# Reading a nanobody interface, side chain by side chain

The starting design is a nanobody of 125 residues, modelled with all three CDR loops against its target, a phage transcriptional protein from Gammaproteobacteria.

Target sequence: MTAQPTQINLLNHHAAKRLRQLREQMALSRPKFADLLGIPPTTIKNYELGYREIGGGLFLLIANHPDLKQHIDWLLTGQAPSQIAEA

Starting nanobody: QVQLVESGGGLVQAGGSLRLSCAASGFKYGPFIMAWFRRAPGKEREFVAAIALLFDTTYYADSVKGRFTISRDHAKNTVSLQMNSLRPEDTAVYYCAAADKLITYVPRPEQYDYWGQGTRVTVSA

In silico complex, binder last:
């Protein structure tokens, strides 16, 4: 059996929550965050509220944006900064 | 212009408590992490506690675990350090530090680009 849709839906739910947290911590409205990425504000809204699964294009835009690329691993996995010795 | 303003320092007897606060302003994007460091007379800066603001993850030096609690105000970029069971060796100037980027090693002071002027905490025997 292939992976269940609920696994992907759960992963997307957490990524959407992190996407909203990033935007809010940056003190950006949805329109301003969308402008930064070059996409419609309604796309940001649909992703954040879970109305649509986050498209891979959003992650590509973030991973290639100089102000946002530092956050891509966290957005995908939820990993926090390490407290232990530098890698 | 980024500013970090500490408050809440003072004199307290051993076993007592203090609550420090740090208000951050002027960041274009962020901050993403805020931390407390301290410097005792004749010593180097020592990591105390940090909070990663995107996911409210907290980090503590071993010497303060169980006694100190870092927290943030979700409505503003303000963090607090509740210091309980204070000891004379906690005497230091406490500095708020922040970064507007994710950092790779939380206790390393060189990874924080922004610093407050410090607030003095004196714990008498």
């Amino acid at each position: 059996m292939t992976a269940q849709p609920t696994q992907i839906n759960l992963l997307n739910h957490h990524a959407a929550k992190r996407l909203r947290q990033l935007r809010e911590q940056m003190a950006l409205s949805r329109p301003k965050f969308a402008d930064l990425l070059g996409i419609p504000p309604t796309t940001i809204k649909n992703y954040e509220l879970g109305y649509r699964e986050i498209g891979g294009g959003l992650f590509l835009l973030i991973a290639n944006h100089p102000d946002l690329k530092q956050h891509i691993d966290w957005l995908l996995t939820g990993q926090a900064p390490s407290q232990i010795a530098e890698a | 212009q980024v500013q970090l303003v500490e408050s809440g320092g003072g004199l307290v007897q051993a076993g007592g408590s203090l609550r420090l606060s740090c208000a951050a302003s002027g960041f274009k994007y962020g901050p993403f992490i805020m931390a407390w460091f301290r410097r005792a007379p004749g010593k180097e800066r020592e990591f105390v506690a940090a909070i990663a603001l995107l996911f409210d993850t907290t980090y503590y030096a071993d010497s303060v675990k169980g006694r100190f609690t870092i927290s943030r105000d979700h409505a503003k970029n303000t963090v607090s350090l509740q210091m309980n069971s204070l000891r004379p060796e906690d005497t230091a100037v406490y500095y708020c530090a922040a970064a507007d980027k994710l950092i790779t090693y939380v206790p390393r002071p060189e990874q924080y680009d922004y610093w407050g002027q410090g607030t003095r905490v004196t714990v008498s025997a």

Every structure and outcome here comes from prediction, with no affinity measured. Numbering runs sequentially along each chain and follows no antibody scheme.

CDR1 lies on the target's helical surface, with binder Phe32 against target Leu22, Gln25, Met26 and His71. CDR2 reaches from target Gln25 across Trp74 to the loop at the target's C-terminus. CDR3 meets target Gln70 and His71, then follows that tail from Pro81 to Glu86.

Each round changes the binder and compares it with the parent, the best design so far.

## CDR2 and the two ends of the site

Q: Would changing alanine 52 to arginine and phenylalanine 55 to leucine make a stronger or a weaker candidate?

A: Much stronger, by prediction, and this becomes the parent. Ala52 has no steady partner, whereas the long Arg52 rests on target Pro81 and hydrogen-bonds to Gln83. Leu55 keeps the phenylalanine's contacts with target Trp74 and Ala80 but leaves Pro81.

Elsewhere, binder Tyr29 gains target Leu36, binder Leu54 gains target Gln21, and binder Leu102 gains target Pro81. Binder Tyr59 lets go of that proline, and binder Tyr60 loses its backbone hydrogen bond to target Gln83. Arginine's reach plausibly helps, but neither change is tested alone.

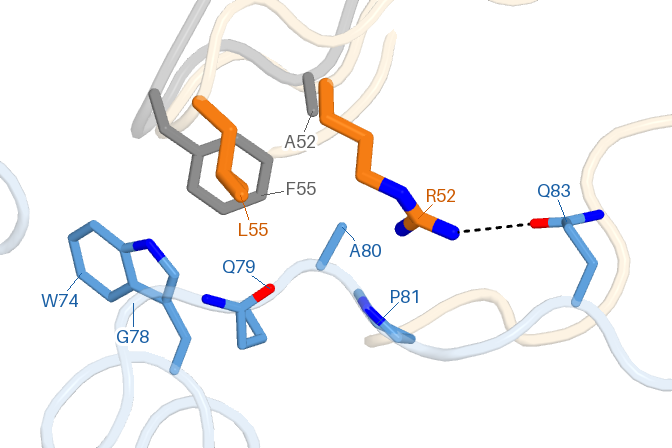
Phenylalanine 55 to leucine and alanine 52 to arginine, with old side chains gray, new ones orange, and target residues including Trp74, Pro81 and Gln83 blue. These views use one predicted model apiece and draw its polar contacts as dashes; a bond that most other predictions lack is treated as absent in the text.

Q: How do proline 31 to glutamine and arginine 108 to histidine affect the bound state?

A: It is predicted to be greatly destabilised, so the parent stays. The backbone of binder Pro31 hydrogen-bonds to target Gln25, while binder Arg108 only grazes target Glu86. The variant cannot be placed reliably. Proline's rigidity may help shape CDR1, though either change could be responsible.

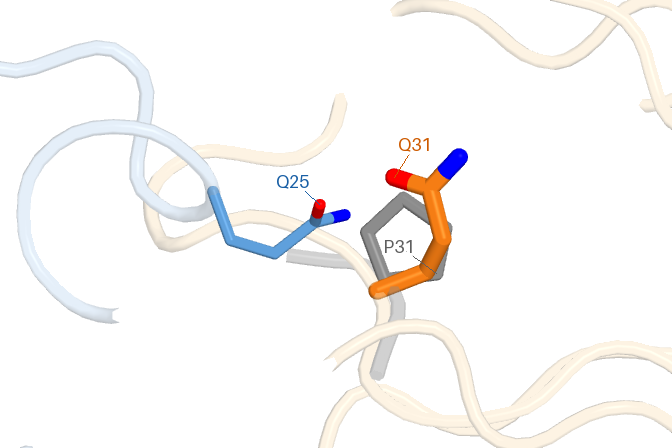
Proline 31 to glutamine beside target Gln25, with the variant laid onto the parent's pose.

Q: Say we change arginine 52 to leucine and tyrosine 59 to valine. Gain, loss, or no real difference?

A: A large predicted loss, and neither is kept. In the parent, Arg52 touches target Pro81 and bonds to Gln83, which binder Tyr59 also leans on. No dependable pose emerges afterwards. Both replacements are shorter and lack side-chain hydrogen bonding, which may suit the target's glutamine poorly.

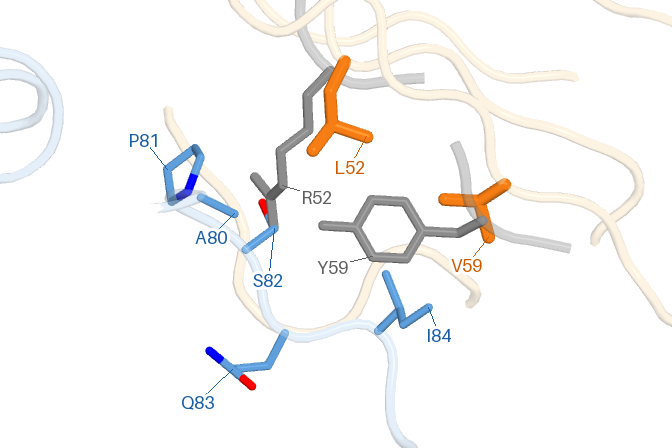
Arginine 52 to leucine and tyrosine 59 to valine, with target Ala80 through Ile84.

## CDR3 near the target's Glu86

Q: Do arginine 108 to tyrosine and glutamine 111 to lysine make the binder stick better?

A: Yes, predicted binding improves, and both carry forward. Where Arg108 only brushes target Glu86, Tyr108 lies against it and hydrogen-bonds to its backbone. Gln111 has no steady contact, but Lys111 forms a salt bridge with the same glutamate. Binder Tyr29 meanwhile loses target Leu36. Engaging both the backbone and the charge of the glutamate likely explains the pair's advantage.

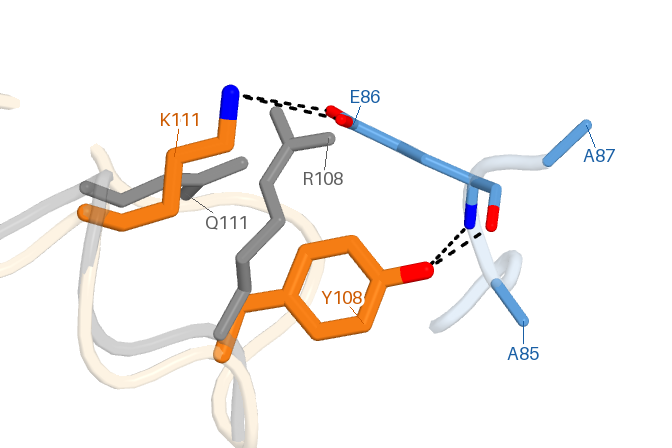
Arginine 108 to tyrosine and glutamine 111 to lysine, with target Ala85, Glu86 and Ala87.

Q: What's the binding verdict on threonine 104 to aspartate?

A: Strongly unfavorable in the prediction, so threonine stays. Thr104 sits against target Pro81 and makes a backbone hydrogen bond to Gln83. Asp104 keeps the bond, loses the packing and puts a negative charge near target Glu86. Repulsion probably adds to the cost of the lost contact.

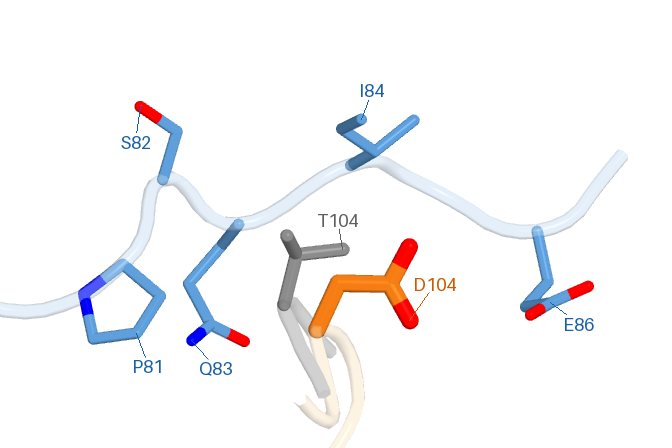
Threonine 104 to aspartate, with target Pro81, Gln83 and Glu86.

## The helical surface around the target's Gln25

Q: Would glycine 30 to serine give a stronger or a weaker candidate?

A: Much weaker, the model suggests, and the parent stands. Gly30 makes only glancing contact with target Gln25 and Met26, yet the serine variant has no convincing placement. The contacts do not explain this. CDR1 may need a backbone shape that glycine adopts more easily.

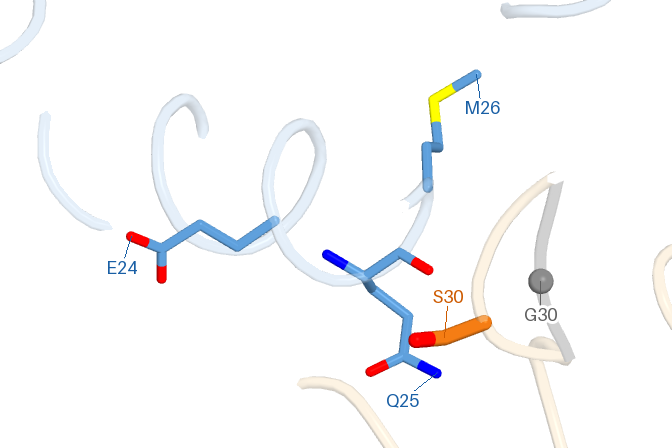
Glycine 30 to serine near target Glu24, Gln25 and Met26, overlaid on the parent's pose.

Q: What does leucine 54 to proline do to the bound state?

A: It sharply destabilises the modelled complex and is dropped. Leu54 nestles among target Gln21, Leu22, Gln25 and Trp74, while the variant's position is uncertain. Proline has less reach and constrains the backbone, so it may both vacate this patch and distort CDR2.

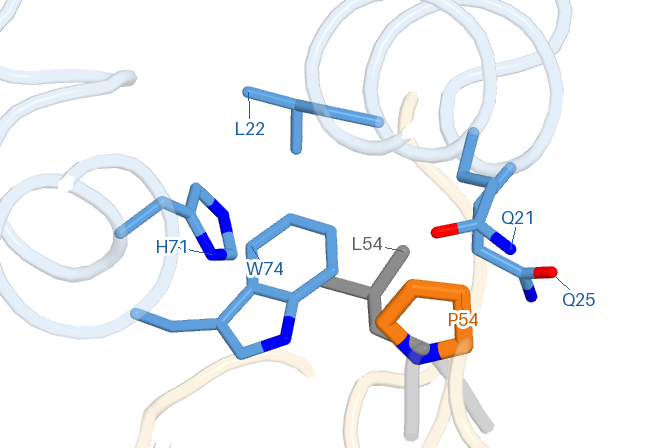
Leucine 54 to proline, laid onto the parent's pose among target Gln21, Leu22, Gln25 and Trp74.

Q: Suppose we change tyrosine 29 to tryptophan and phenylalanine 32 to histidine. Gain, loss, or neither?

A: A heavy loss in computed binding, leaving the parent in place. Tyr29 lies on target Met26, Leu28 and Asp67, and binder Phe32 on target Leu22, Gln25, Met26 and His71. The variant finds no trustworthy pose. Simply keeping rings is evidently not enough: tryptophan may be too bulky, histidine too polar, or both.

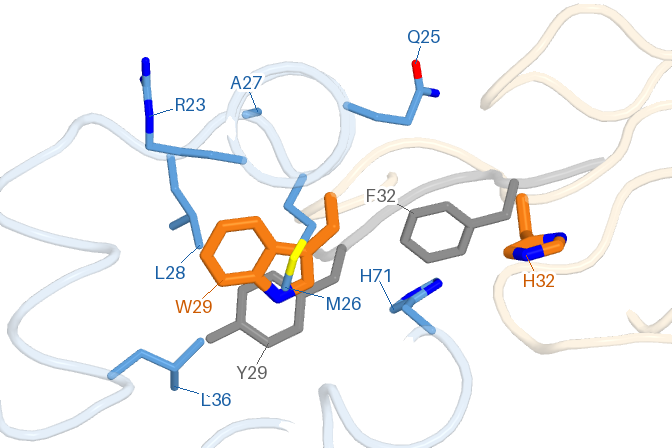
Phenylalanine 32 to histidine and tyrosine 29 to tryptophan, overlaid on the parent's pose near target Gln25, Met26, Leu28 and His71.

## Along the target's tail

Q: Do tyrosine 59 to phenylalanine and tyrosine 105 to histidine improve the grip?

A: No, predicted binding is far worse, and both are discarded. Tyr59 rests on target Gln83, which Phe59, lacking the hydroxyl, hardly reaches. Tyr105 spans target Gln83, Ile84 and Ala85, but the smaller His105 retains only Ile84. Binder Val106 also stops packing against target Gln83. Thinner coverage of the tail is the likely shared cost.

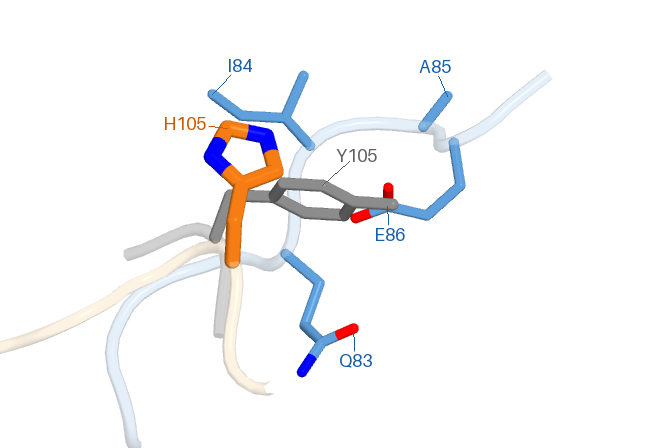
Tyrosine 105 to histidine, with target Gln83 through Glu86.

Q: What's the verdict on tyrosine 59 to tryptophan?

A: Unfavorable, with much weaker binding expected, so tyrosine remains. Either ring contacts target Gln83, but with tryptophan present, binder Arg52 loses target Pro81. The larger ring may disturb its neighbour, though the contacts only partly explain so large a drop.

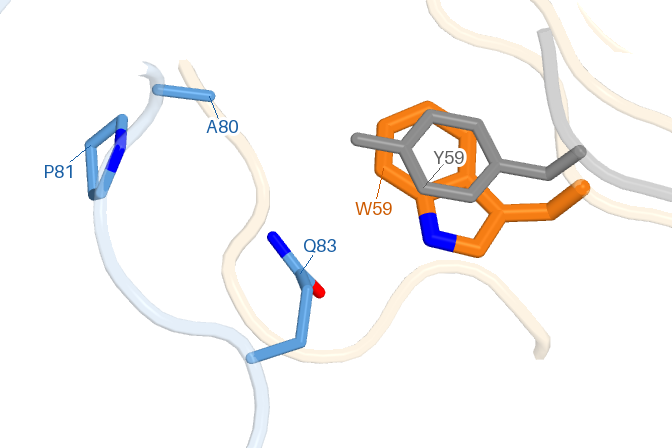
Tyrosine 59 to tryptophan, with target Ala80, Pro81 and Gln83.

Q: Would tyrosine 59 to proline with leucine 102 to asparagine be a stronger or a weaker candidate?

A: Weaker, by prediction, and it is set aside. Asn102 preserves leucine's backbone bond to target Gln70 and its contact with Pro81, and adds a hydrogen bond to the Gln70 backbone. Pro59, however, only skims target Gln83, where tyrosine packs. Binder Tyr105 loses target Ala85, and binder Val106 its packing against target Gln83. The extra bond apparently cannot offset a looser fit.

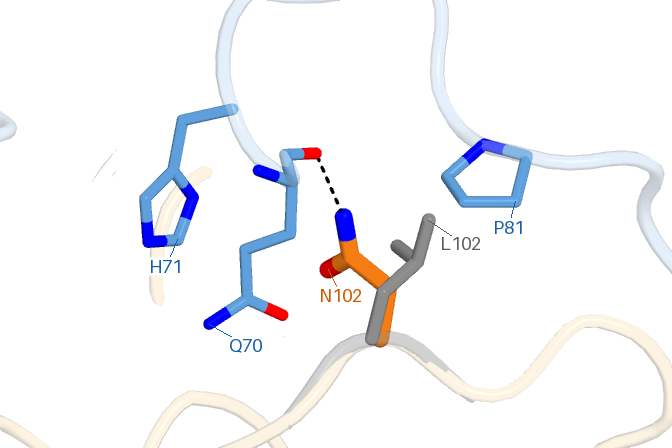
Leucine 102 to asparagine, with target Gln70, His71 and Pro81.

Q: How does valine 106 to glutamine affect the bound state?

A: The computed complex is much less stable, so valine stays. Val106 presses against target Gln83 and bonds to it through the binder's backbone. Gln106 offers a side-chain hydrogen bond instead. Binder Leu102 gains packing against target Gln70, but binder Arg52 and Tyr105 lose target Pro81 and Ala85, respectively. Compact valine may let the chains lie closer together.

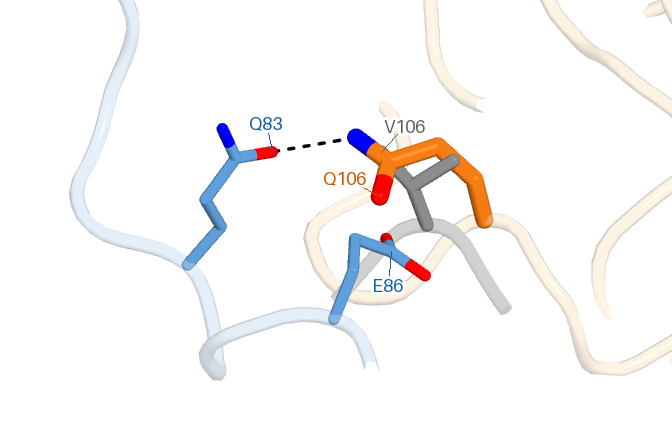
Valine 106 to glutamine, with target Gln83 and Glu86.

## Across the helices and the tail

Q: Say we change phenylalanine 32 to isoleucine and tyrosine 108 to arginine. Gain, loss, or no difference?

A: A large modelled loss, and the parent holds. The pair removes one ring from the patch around target Met26 and His71, and another that packs and hydrogen-bonds at target Glu86. The variant has no reliable pose, so how the damage divides between the sites is unknown.

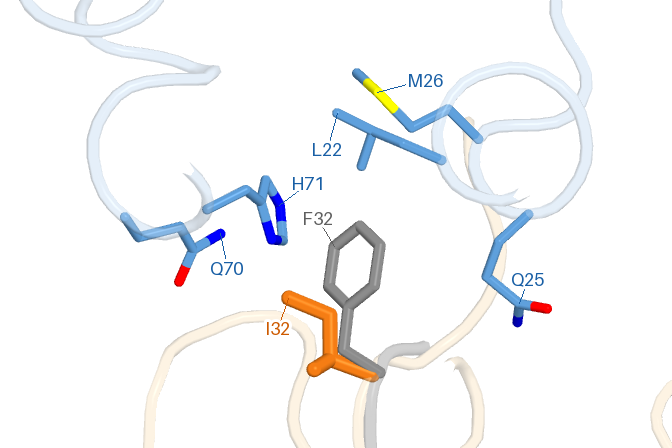
Phenylalanine 32 to isoleucine, laid onto the parent's pose near target Leu22, Gln25, Met26 and His71.

Q: Do arginine 52 to alanine and threonine 104 to aspartate help the binder stick?

A: No, expected binding falls steeply, and neither carries forward. Both parent residues touch target Pro81, and the threonine's backbone bonds to target Gln83. Aspartate alone is already very costly, but still yields a pose. With alanine added, even the placement is uncertain, hinting that binder Arg52 helps secure the tail.

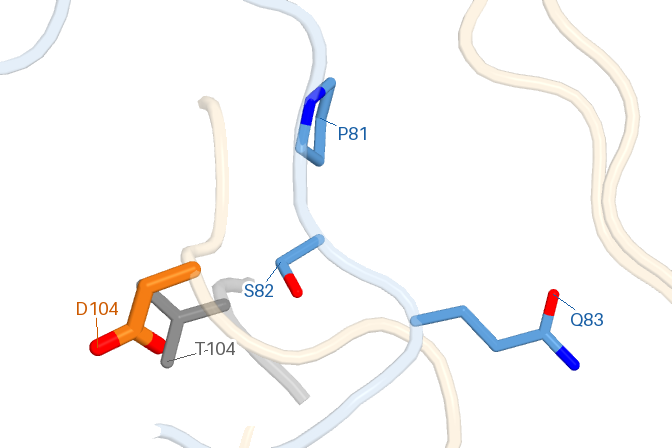
Threonine 104 to aspartate, with target Pro81, Ser82 and Gln83.

## The target's Trp74 and the neighbouring helix

Q: What's the binding verdict on leucine 55 to glutamate?

A: Favorable: predicted binding is stronger, and this is the new parent. Leu55 contacts target Trp74, Gln79 and Ala80, while Glu55 keeps Trp74 and Ala80. No new bond accounts for the gain. Perhaps glutamate's carbon stem supplies enough packing while its charged tip faces water.

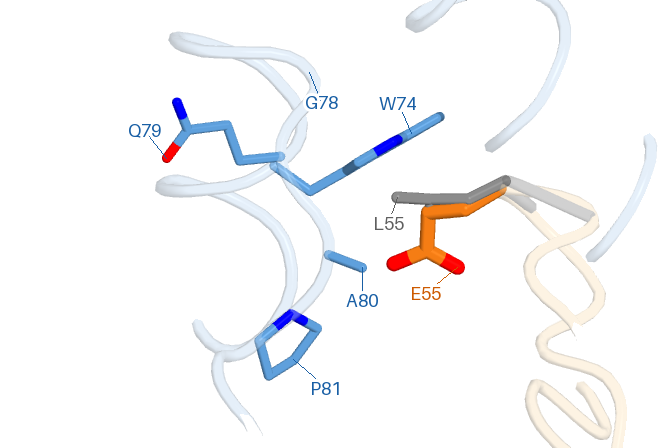
Leucine 55 to glutamate, with target Trp74, Gln79 and Ala80.

Q: Would leucine 54 to threonine make a stronger or a weaker candidate?

A: Far weaker in the model, so leucine stays. Thr54 keeps target Gln25 and Trp74 but gives up leucine's contacts with Gln21 and Leu22. Binder Asp100 loses its backbone bond to target Gln70, and binder Thr104 leaves target Pro81.

New contacts from binder Thr57, Tyr59 and Leu102, to target Ala80, Pro81 and Gln70 respectively, do not compensate. As with proline, the inference is that this position needs leucine's hydrophobic reach.

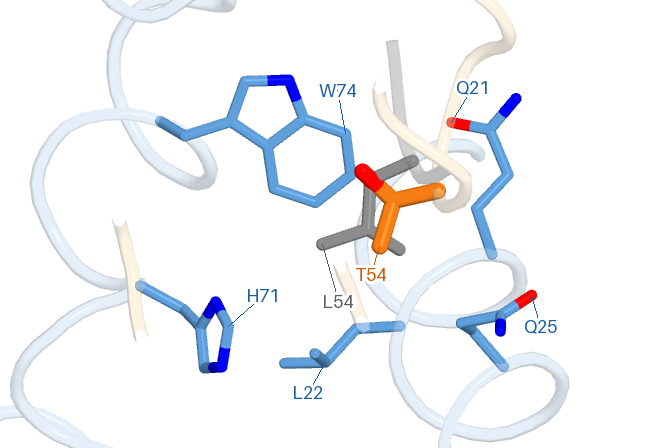
Leucine 54 to threonine, with target Gln21, Leu22, Gln25 and Trp74.

Q: What do phenylalanine 32 to leucine and glutamate 55 to tryptophan do to the bound state?

A: They are predicted to destabilise it severely, and both are dropped. The variant cannot be positioned with confidence. Leucine may not replace a flat ring against target Met26 and His71, and tryptophan may crowd the glutamate's spot beside target Trp74 and Ala80. This round cannot separate those possibilities.

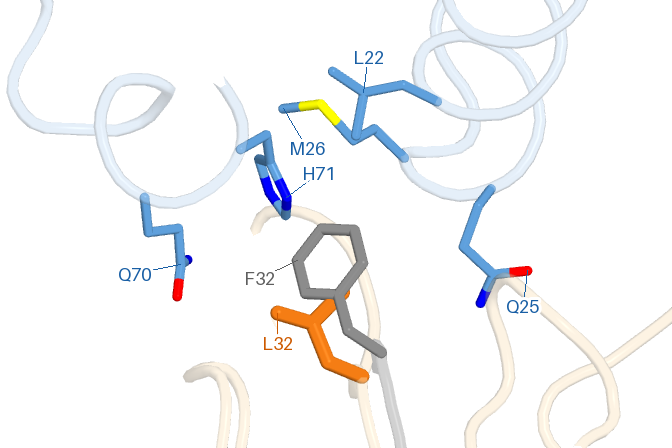
Phenylalanine 32 to leucine, with target Leu22, Gln25, Met26 and His71.

Q: Suppose we change tyrosine 29 to leucine and phenylalanine 32 to arginine. Gain, loss, or neither?

A: A large predicted loss, so the parent is retained. Its Tyr29 covers target Met26, Leu28, Leu36 and Asp67, and its Phe32 shares that methionine. No credible pose results for the variant. Removing both rings and bringing a charge to this largely hydrophobic surface is probably a poor match.

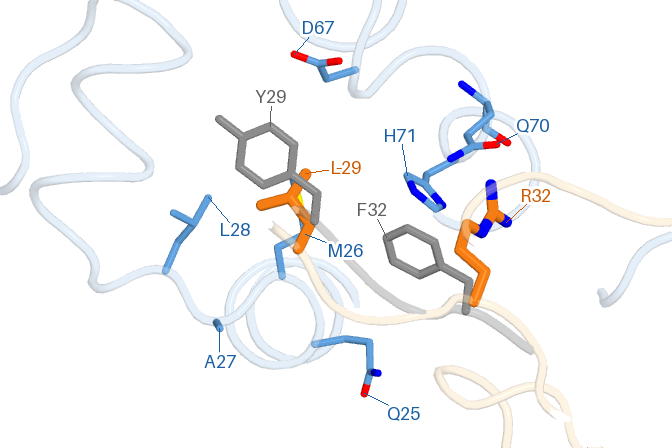
Phenylalanine 32 to arginine and tyrosine 29 to leucine, overlaid on the parent's pose near target Met26, Leu28, Asp67 and His71.

## What this target wants from a binder

The best design in the series carries Arg52, Glu55, Tyr108 and Lys111. It ranks far above the start in predicted binding, and its interface is modelled with confidence.

Final nanobody: QVQLVESGGGLVQAGGSLRLSCAASGFKYGPFIMAWFRRAPGKEREFVAAIRLLEDTTYYADSVKGRFTISRDHAKNTVSLQMNSLRPEDTAVYYCAAADKLITYVPYPEKYDYWGQGTRVTVSA

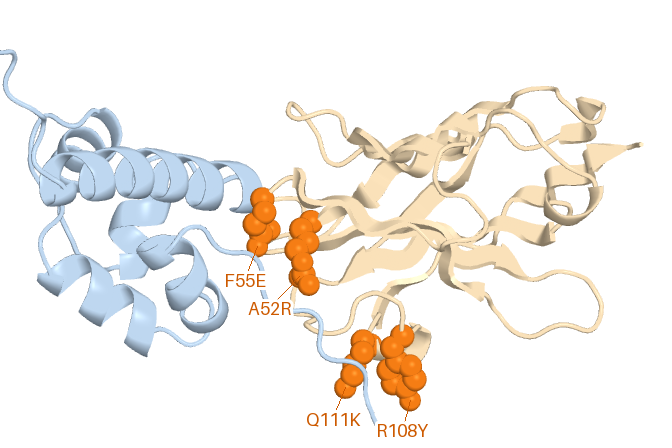
The whole final complex, with the target pale blue, the binder pale orange and side chains that differ from the start as orange spheres.

On the helical surface, the predictions favor hydrophobic packing: binder Tyr29 and Phe32 around target Met26, and binder Leu54 reaching target Leu22 and Trp74. The case for leucine is most direct, since the rings change only in paired rounds. They also favor keeping binder Gly30, and perhaps Pro31. At binder position 55, glutamate ranks above leucine.

Along the tail, they favor binder Arg52 and Thr104 at target Pro81, binder Tyr59 and compact Val106 at target Gln83, and binder Tyr105 across target Ile84 and Ala85. Binder Leu102 links the tail to target Gln70. Binder Tyr108 and Lys111 are favored as a pair, though only the lysine's salt bridge to target Glu86 persists in the final model.

The predictions argue against a negative charge at binder position 104, shorter side chains at 54, and replacing the rings at 32 and 59. They also disfavor trading close packing along the tail for a new side-chain hydrogen bond.